Mutating a nanobody against an archaeal CARD domain-containing protein

The binder, a nanobody, covers a mostly helical surface of mixed charged and hydrophobic side chains on a CARD domain-containing protein from unclassified Candidatus Bathyarchaeota. All structures and binding effects here are computed rather than measured, and may be mistaken.

Target, possibly one domain of the protein: MARGERRRLLEGIVVLIRDTTWKCGRVERTVLEFLRNDIKGRGRARIKDMLERLEADGHKRSEFLDAIKRLEKRRIVKIMMPDSA

Starting nanobody: EVQLVESGGGLVRAGGSLRLSCAASLRFSFSFSNTVGWFRQDPGKEREFVAAIRWEDGSTSYPDSVKGRFTISKDNARNAVYLQMNNLKPEDTAVYYCAVKYNVWPDSTRYVYWGQGTQVTVSS

Folding the sequences together gives this model.
């Protein structure tokens, strides 16, 4: 994933759309469990806020963002981006 | 936000025992990615680690100050964590907090959800 794409993702919201951990790695499963445990029951989080809470900086940040994209490709999560206007 | 509720605190004489409980809200389920910890704190002092249990494999850790006296355990069916405190000493007096961290990395240290605390007072 390109560096500029990763930077844009930080402004996005990740939304849980399927509640499954089947064939998910440790990082992917952590993302899903974080979203599932949203106390408001909306199954969503600002990616920036999630990464801060999970201590995901440096190369850990890249691993989390890549995991979120893999989950999106499998239609387990959806990424909502703000308009770029 | 996740809500953790501690219970079981109180006043006990030195040498006595207490069992603390930590329950999570109905929407939060402790799971394999979690480590649940107990911490304690006196006013104006830094928080002290007391015990932790890793949900995935049940492994536990304790500092030397409580090792052999305190036991952390979990109950999947009740979605709860317990701290059995035996042979209590006046220096164990503190507010005890239950907390949750994600154990993605071996060096993960940040507990992200905290309870409100329960007072434990040990008199001589």
């Amino acid at each position: 994933m390109a560096r500029g794409e990763r930077r844009r993702l930080l402004e996005g919201i990740v939304v849980l759309i399927r509640d499954t951990t089947w064939k998910c790695g440790r990082v992917e499963r952590t993302v899903l469990e974080f979203l599932r445990n949203d106390i408001k029951g909306r199954g969503r989080a600002r990616i920036k806020d999630m990464l801060e809470r999970l201590e995901a900086d440096g190369h850990k940040r890249s691993e989390f963002l890549d995991a979120i994209k893999r989950l999106e490709k499998r239609r387990i999560v959806k990424i909502m981006m703000p308009d770029s206007a | 936000e996740v809500q953790l509720v501690e219970s079981g605190g109180g006043l006990v004489r030195a040498g006595g025992s207490l069992r603390l409980s930590c329950a999570a809200s109905l929407r939060f389920s402790f799971s394999f990615s979690n480590t649940v910890g107990w911490f304690r704190q006196d006013p104006g002092k830094e928080r002290e680690f007391v015990a932790a249990i890793r949900w995935e494999d049940g492994s536990t850790s304790y500092p030397d100050s409580v090792k052999g006296r305190f036991t952390i355990s979990k109950d999947n069916a009740r979605n709860a964590v317990y701290l059995q405190m035996n042979n209590l000493k006046p220096e164990d007096t503190a507010v005890y907090y239950c907390a949750v961290k994600y154990n993605v990395w071996p060096d993960s240290t940040r507990y992200v959800y905290w309870g409100q605390g329960t007072q434990v007072t040990v008199s001589s």

Numbering is sequential along each chain, not by an antibody scheme. Every mutation is in the binder, and each design is built on and compared with the template, the best design so far.

Does p.Val112Phe weaken or strengthen the binder's grip? Val112, in CDR3, rests against target Arg53.

Prediction: It strengthens it, and this design becomes the template. Phe112 keeps the contact, while binder Tyr102 and Tyr113 also engage target Arg53, the latter by a hydrogen bond. Aromatic rings around the arginine probably suit its long chain and flat, charged tip.

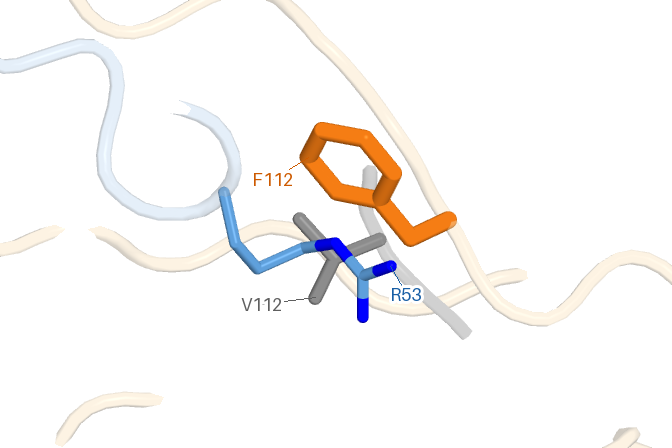
p.Val112Phe beside target Arg53, with the old side chain gray, the new one orange and target residues blue. The close-ups each come from a single predicted structure, whose polar contacts are dashed; some don't hold up in repeat predictions, and the text doesn't count them.

Is p.Trp105Phe + p.Phe112Arg affinity-enhancing, affinity-reducing or neutral? Trp105, in CDR3, lies against target Val27, Glu55, Ala56, Lys60 and Glu63 and hydrogen-bonds to the Leu54 backbone. Phe112 meets target Arg53.

Prediction: Strongly affinity-reducing. Phe105 reaches only target Lys60 and Phe64, and Arg112 turns to target Glu55 and the Glu52 backbone. Its new salt bridge apparently cannot offset the lost aromatic contacts.

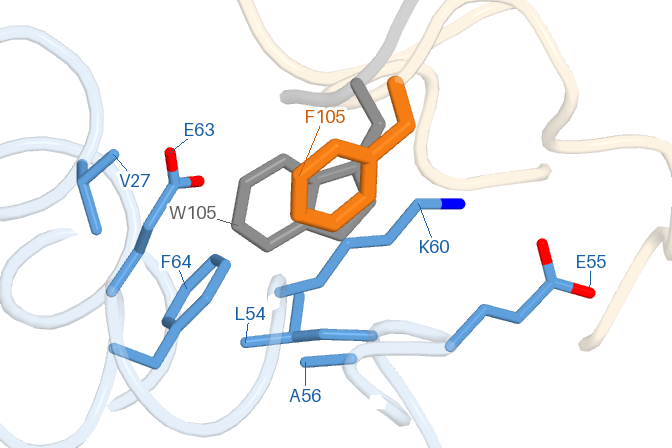
p.Trp105Phe among target Val27, Leu54, Glu55, Ala56, Lys60, Glu63 and Phe64.

Where does p.Trp105Met land relative to the template? It replaces the same broadly contacting tryptophan, this time alone.

Prediction: Below it. Met105 touches only target Glu55, and binder Ser33 loses its hydrogen bonds to target Glu33. A flexible hydrophobic chain seems a poor substitute for a wide ring that also donates a hydrogen bond.

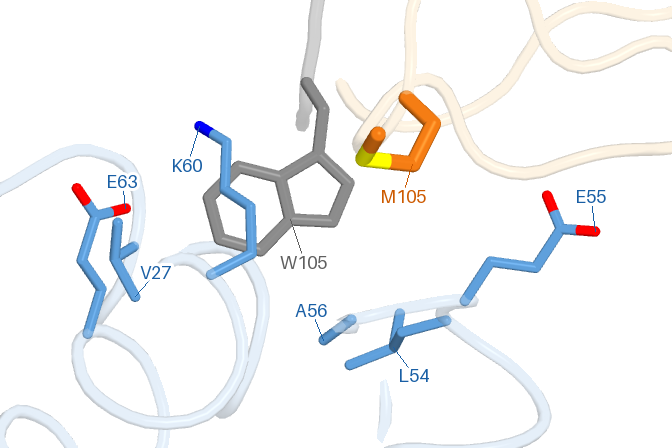
p.Trp105Met among target Val27, Leu54, Glu55, Ala56, Lys60 and Glu63.

Would p.Trp105Phe + p.Thr109Asn loosen or tighten the hold? Trp105 spans the target from Val27 to Glu63, and Thr109, also in CDR3, makes a backbone hydrogen bond to target Glu55.

Prediction: It loosens it greatly, leaving no reliable binding position. Losing the tryptophan is a plausible cause, though Asn109 may contribute.

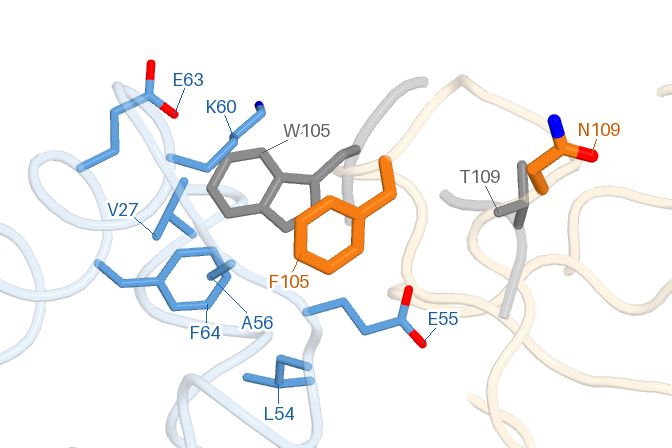
p.Trp105Phe + p.Thr109Asn, with target residues including Val27, Glu55 and Lys60.

Does p.Arg27Ser + p.Phe112Asp enhance affinity, reduce it or leave it alone? Arg27, in CDR1, grazes target Asn37, and Phe112 leans on target Arg53.

Prediction: It reduces affinity sharply, and the binder cannot be placed with confidence. Aspartate might seem a natural partner for target Arg53, but target Glu52 and Glu55 lie nearby and may repel it. The effect of Ser27 cannot be separated out.

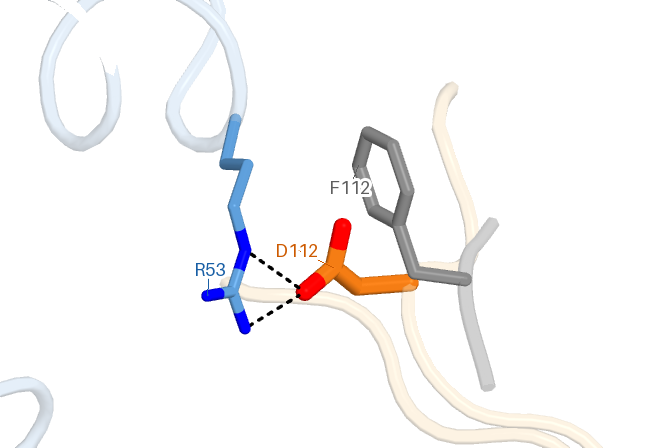
p.Phe112Asp beside target Arg53.

How does p.Glu56Thr + p.Asn103Asp + p.Tyr113Leu compare with the template? Glu56, in CDR2, forms a salt bridge with target Arg26, which Asn103 brushes. Tyr113 lies against target Arg53 and hydrogen-bonds to it.

Prediction: Far below it, with no dependable arrangement of the complex. Removing polar partners from both target arginines is probably more than Asp103 can repay.

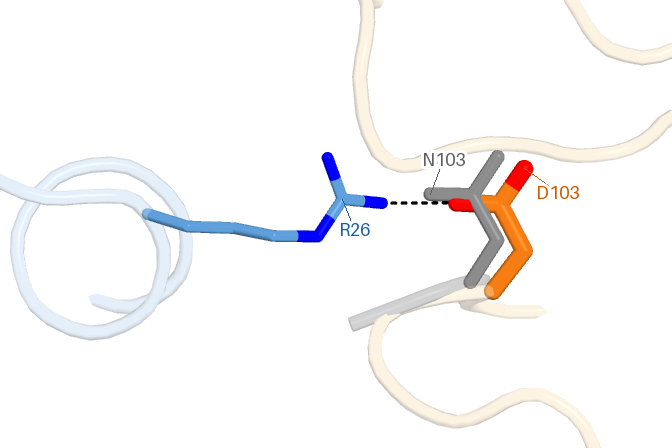
p.Asn103Asp beside target Arg26.

Is the grip weaker or stronger with p.Arg54Gln + p.Tyr102Met? Arg54, in CDR2, sits near the like charge of target Arg26. Tyr102, in CDR3, rests on target Phe34, Arg53 and Leu54.

Prediction: Weaker. Gln54 makes no lasting contact, and Met102 meets target Glu33, Phe34 and Leu54 but not Arg53. Binder Trp105 also shifts off target Val27. Any relief from repulsion may be outweighed by losing the tyrosine ring.

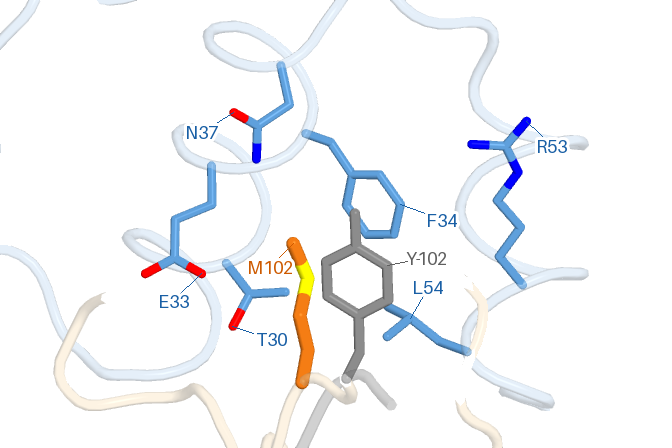
p.Tyr102Met among target Thr30, Glu33, Phe34, Asn37, Arg53 and Leu54.

Would p.Asn34Gln + p.Arg110Lys + p.Phe112Val count as affinity-enhancing, affinity-reducing or neutral? Asn34, in CDR1, has no regular target partner. In CDR3, Arg110 lies along target Glu55 and Phe112 along target Arg53.

Prediction: Affinity-reducing. Lys110 and Val112 keep those contacts, and Gln34 skims target Glu33 and Asn37. Binder Phe32 and Glu56 both lose target Arg26, which may explain the decline.

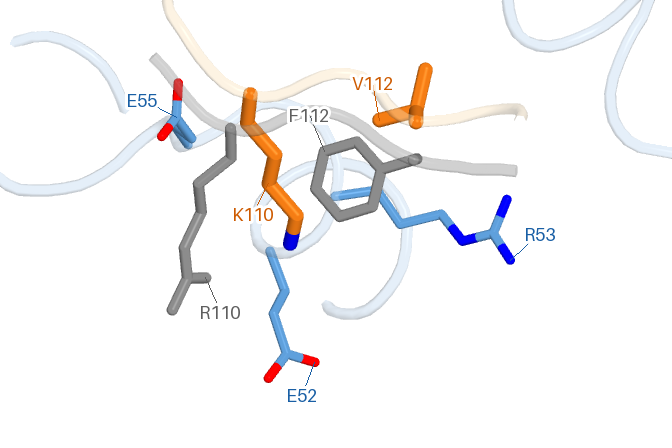
p.Arg110Lys + p.Phe112Val near target Glu52, Arg53 and Glu55.

Does p.Arg110Leu + p.Phe112Gly fall above or below the template? The old side chains contact target Glu55 and Arg53, respectively.

Prediction: About on par, so the template stays. Gly112 hardly reaches target Arg53, but Leu110 covers both Arg53 and Glu55 and makes a backbone hydrogen bond to the latter. Leucine may replace some of the contact the ring supplied.

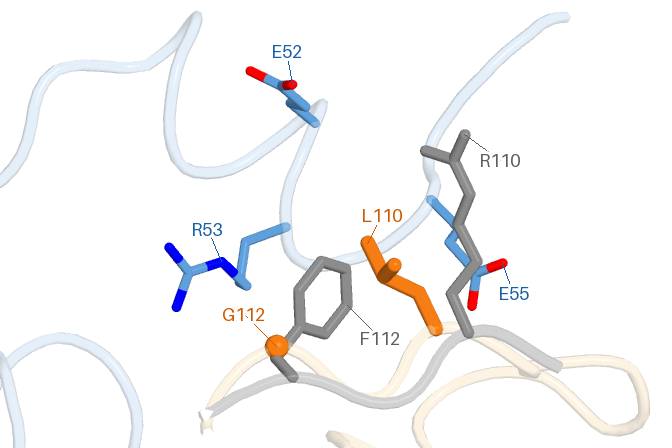
p.Arg110Leu + p.Phe112Gly near target Glu52, Arg53 and Glu55.

What does p.Leu26Ile + p.Arg54Tyr + p.Trp105Glu do to the grip? Leu26, in CDR1, makes no consistent contact, Arg54 is near target Arg26, and Trp105 sits among target Val27, Glu55, Ala56, Lys60 and Glu63.

Prediction: It weakens it severely, and no trustworthy binding position emerges. A likely contributor is Glu105, which removes the ring and brings negative charge near the target's glutamates.

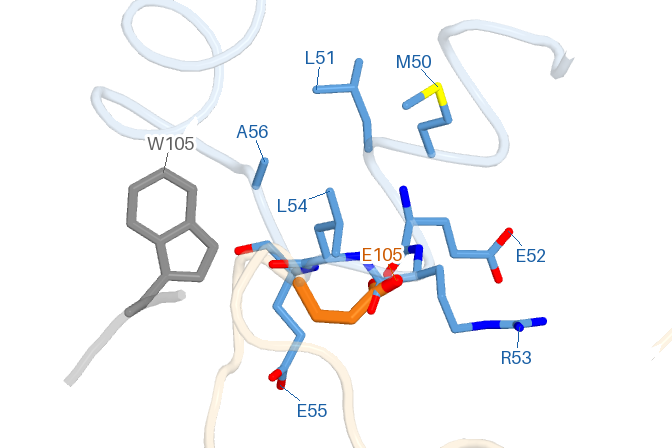
p.Trp105Glu, overlaid on the template's pose, beside target Met50 through Ala56.

Is affinity raised, lowered or unchanged by p.Tyr102Arg + p.Arg110Glu + p.Phe112Trp? Tyr102 touches target Phe34, Arg53 and Leu54, while Arg110 touches target Glu55 and Phe112 target Arg53.

Prediction: Greatly lowered, with the binder's placement unresolved. Like charges may be responsible, since Arg102 would approach target Arg53 and Glu110 would face target Glu55.

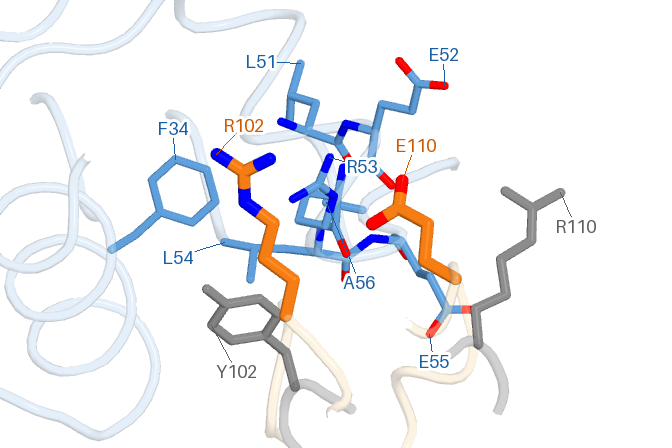
p.Tyr102Arg + p.Arg110Glu, overlaid on the template's pose, near target Phe34, Arg53 and Glu55.

Where does p.Ser29Gln + p.Ser108Gly + p.Arg110Lys stand against the template? Ser29, in CDR1, hydrogen-bonds through its backbone to target Asn37. In CDR3, Ser108 grazes target Glu55 and Arg110 rests on it.

Prediction: Roughly level, so nothing is carried forward. Gln29 keeps the backbone bond and Gly108 stays marginal. Lys110 adds a backbone bond to target Glu55, but binder Ser33 loses one to target Glu33, so the changes may cancel.

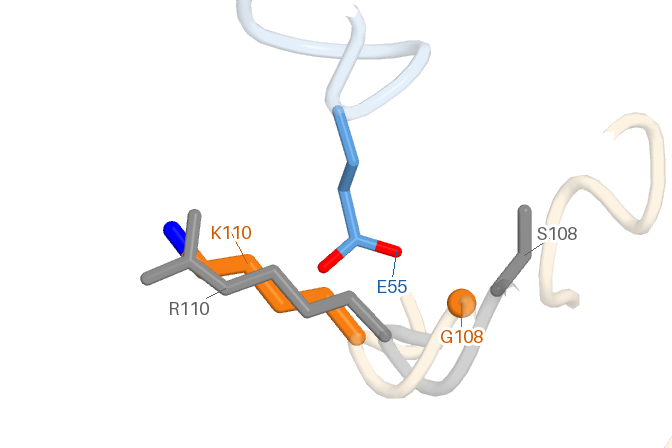
p.Ser108Gly + p.Arg110Lys beside target Glu55.

Does p.Val104Thr + p.Thr109Phe slacken or firm the grip? Val104, in CDR3, sits against target Val27 and Thr30, and Thr109 bonds through its backbone to target Glu55.

Prediction: Neither, the grip is essentially unchanged and the template stays. Thr104, similar in shape to valine, keeps its neighbors, reaches target Arg26 and hydrogen-bonds to target Thr30. That may balance Phe109 losing touch with the target.

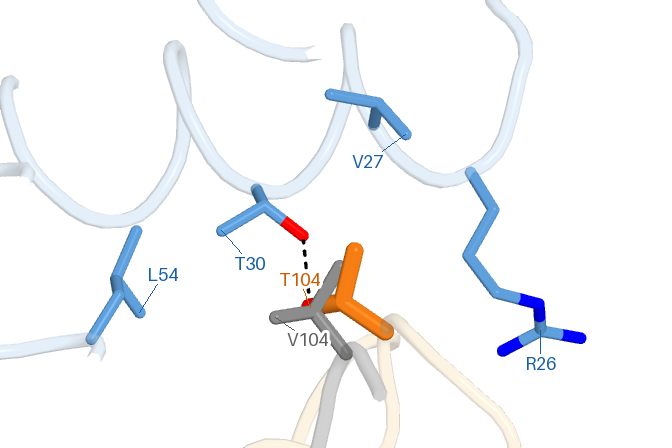
p.Val104Thr among target Arg26, Val27, Thr30 and Leu54.

Is p.Ser29Gln + p.Ser31Asn + p.Arg110Lys enhancing, reducing or neutral for affinity? In CDR1, Ser29 makes its backbone bond to target Asn37 and Ser31 hydrogen-bonds to target Glu33. Arg110 lies on target Glu55.

Prediction: Affinity-enhancing, and all three mutations enter the template. Gln29 keeps its bond, Asn31 rests on target Glu33 without one, and Lys110 gains a backbone bond to target Glu55. Binder Ser33 loses its bonds to target Glu33, but binder Phe32 reaches target Thr30, and binder Val104 and Trp105 reach target Phe64. Closer nonpolar contact may explain the gain, which no single mutation can claim.

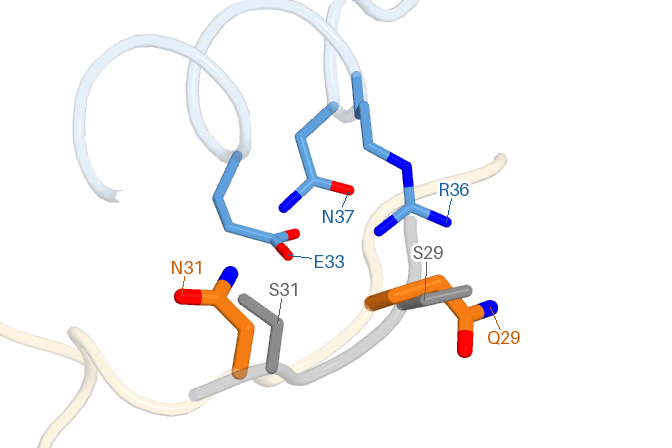
p.Ser29Gln + p.Ser31Asn near target Glu33, Arg36 and Asn37.

Where does p.Ser108Gly + p.Phe112Val land relative to this template? Ser108 brushes target Glu55, and Phe112 contacts target Arg53.

Prediction: Above it, and both mutations are kept. Gly108 and Val112 make much the same contacts as their predecessors. Binder Asn103 gains a hydrogen bond to target Arg26 and binder Val104 meets target Val27, while the contacts with target Phe64 disappear. Glycine may let CDR3 settle differently, and the earlier advantage of Phe112 seems to depend on its surroundings.

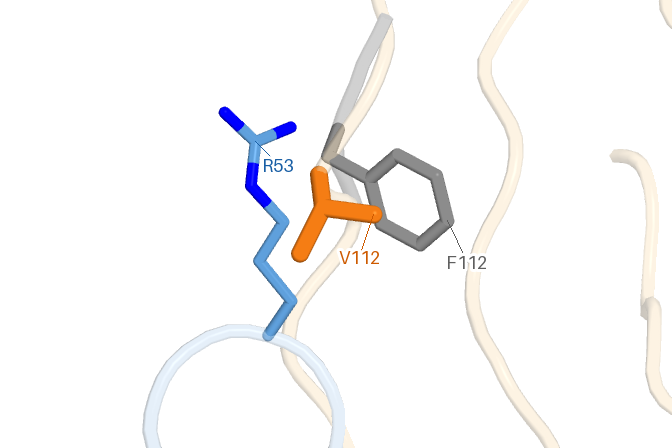
p.Phe112Val beside target Arg53.

Would p.Trp105Phe + p.Val112Ile + p.Tyr113Ile weaken or strengthen the hold? Trp105 retains its broad contact and now hydrogen-bonds to the backbones of target Leu54 and Glu55. Val112 and Tyr113 lie against target Arg53.

Prediction: It weakens it greatly. Phe105 meets only target Lys60 and Phe64. Ile112 stays on target Arg53, but Ile113 scarcely reaches it. Phenylalanine lacks tryptophan's ring NH, which probably accounts for part of the loss.

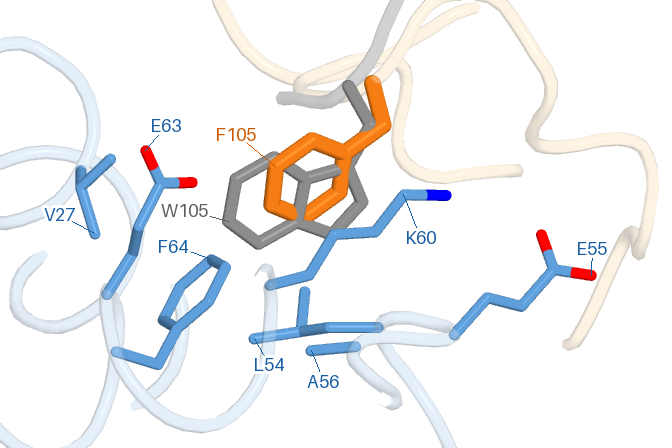
p.Trp105Phe with target Val27, Leu54, Glu55, Ala56, Lys60, Glu63 and Phe64.

How should the effect of p.Tyr102Glu + p.Trp105Phe + p.Gly108Ser on affinity be classed? Tyr102 rests on target Phe34 and Leu54, Trp105 bridges target Val27 and the Glu55 loop, and Gly108 skims target Glu55.

Prediction: Strongly affinity-reducing, with no convincing placement of the binder. Putting a charge against hydrophobic residues while shrinking the tryptophan probably undermines the center of the interface.

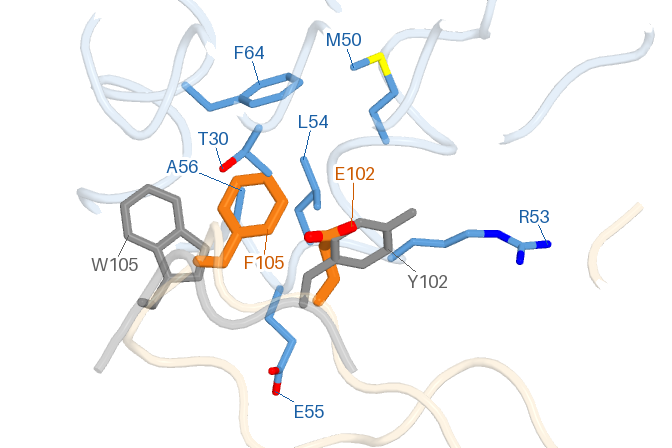
p.Tyr102Glu + p.Trp105Phe, overlaid on the template's pose, with target residues including Arg53, Leu54 and Phe64.

Does p.Arg27Leu + p.Thr109His come out above or below the template? Arg27 grazes target Asn37, and Thr109 makes a backbone hydrogen bond to target Glu55.

Prediction: Below it. Leu27 lightly touches target Asn37, Asp38, Ile39 and Gly41, and His109 keeps the backbone bond. These contacts do not explain the decline.

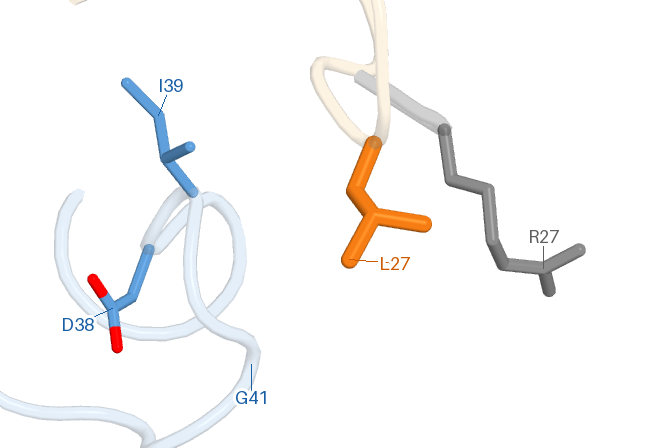
p.Arg27Leu near target Asp38, Ile39 and Gly41.

The best design overall is p.Ser29Gln + p.Ser31Asn + p.Ser108Gly + p.Arg110Lys, with Val112 restored. It is predicted to bind far better than the start, with moderate confidence in the modelled interface.

Final nanobody: EVQLVESGGGLVRAGGSLRLSCAASLRFQFNFSNTVGWFRQDPGKEREFVAAIRWEDGSTSYPDSVKGRFTISKDNARNAVYLQMNNLKPEDTAVYYCAVKYNVWPDGTKYVYWGQGTQVTVSS

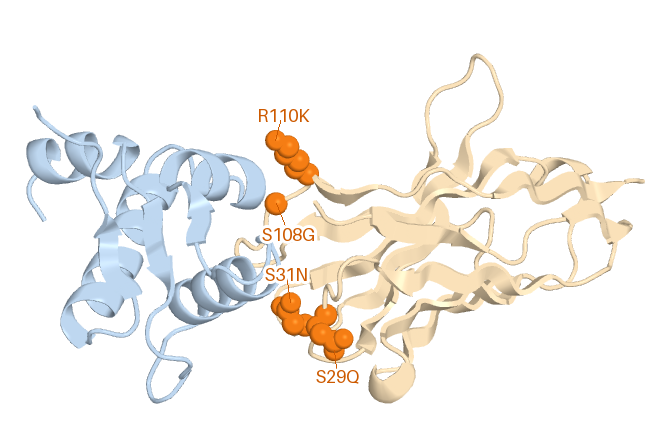
The whole final complex, target pale blue and binder pale orange, with side chains that differ from the start as orange spheres.

What does this target want from a binder? The predictions favor tryptophan at binder position 105, spanning target Val27, Ala56, Lys60 and Glu63 and bonding to the backbone around Leu54 and Glu55. Every design replacing it fares worse. They also favor tyrosine at binder 102 against target Phe34 and Leu54, and a small branched residue at binder 104 by target Val27 and Thr30. Target Arg53 suits binder Tyr113 with valine or phenylalanine at 112, depending on context, though the tyrosines are never mutated alone.

Around this core, the best design pairs binder Glu56 with target Arg26, binder Asp107 with target Lys60, and binder Lys110 with target Glu52, although the charge at 110 appears dispensable. Backbone bonds from binder positions 109 and 110 hold target Glu55, while CDR1 lies along target Glu33 and Asn37. The predictions argue against shrinking binder Trp105, breaking the salt bridge to target Arg26, and introducing charge at binder 102, 105 or 112 or an acid at 110, though each of those charges is tested only alongside other mutations.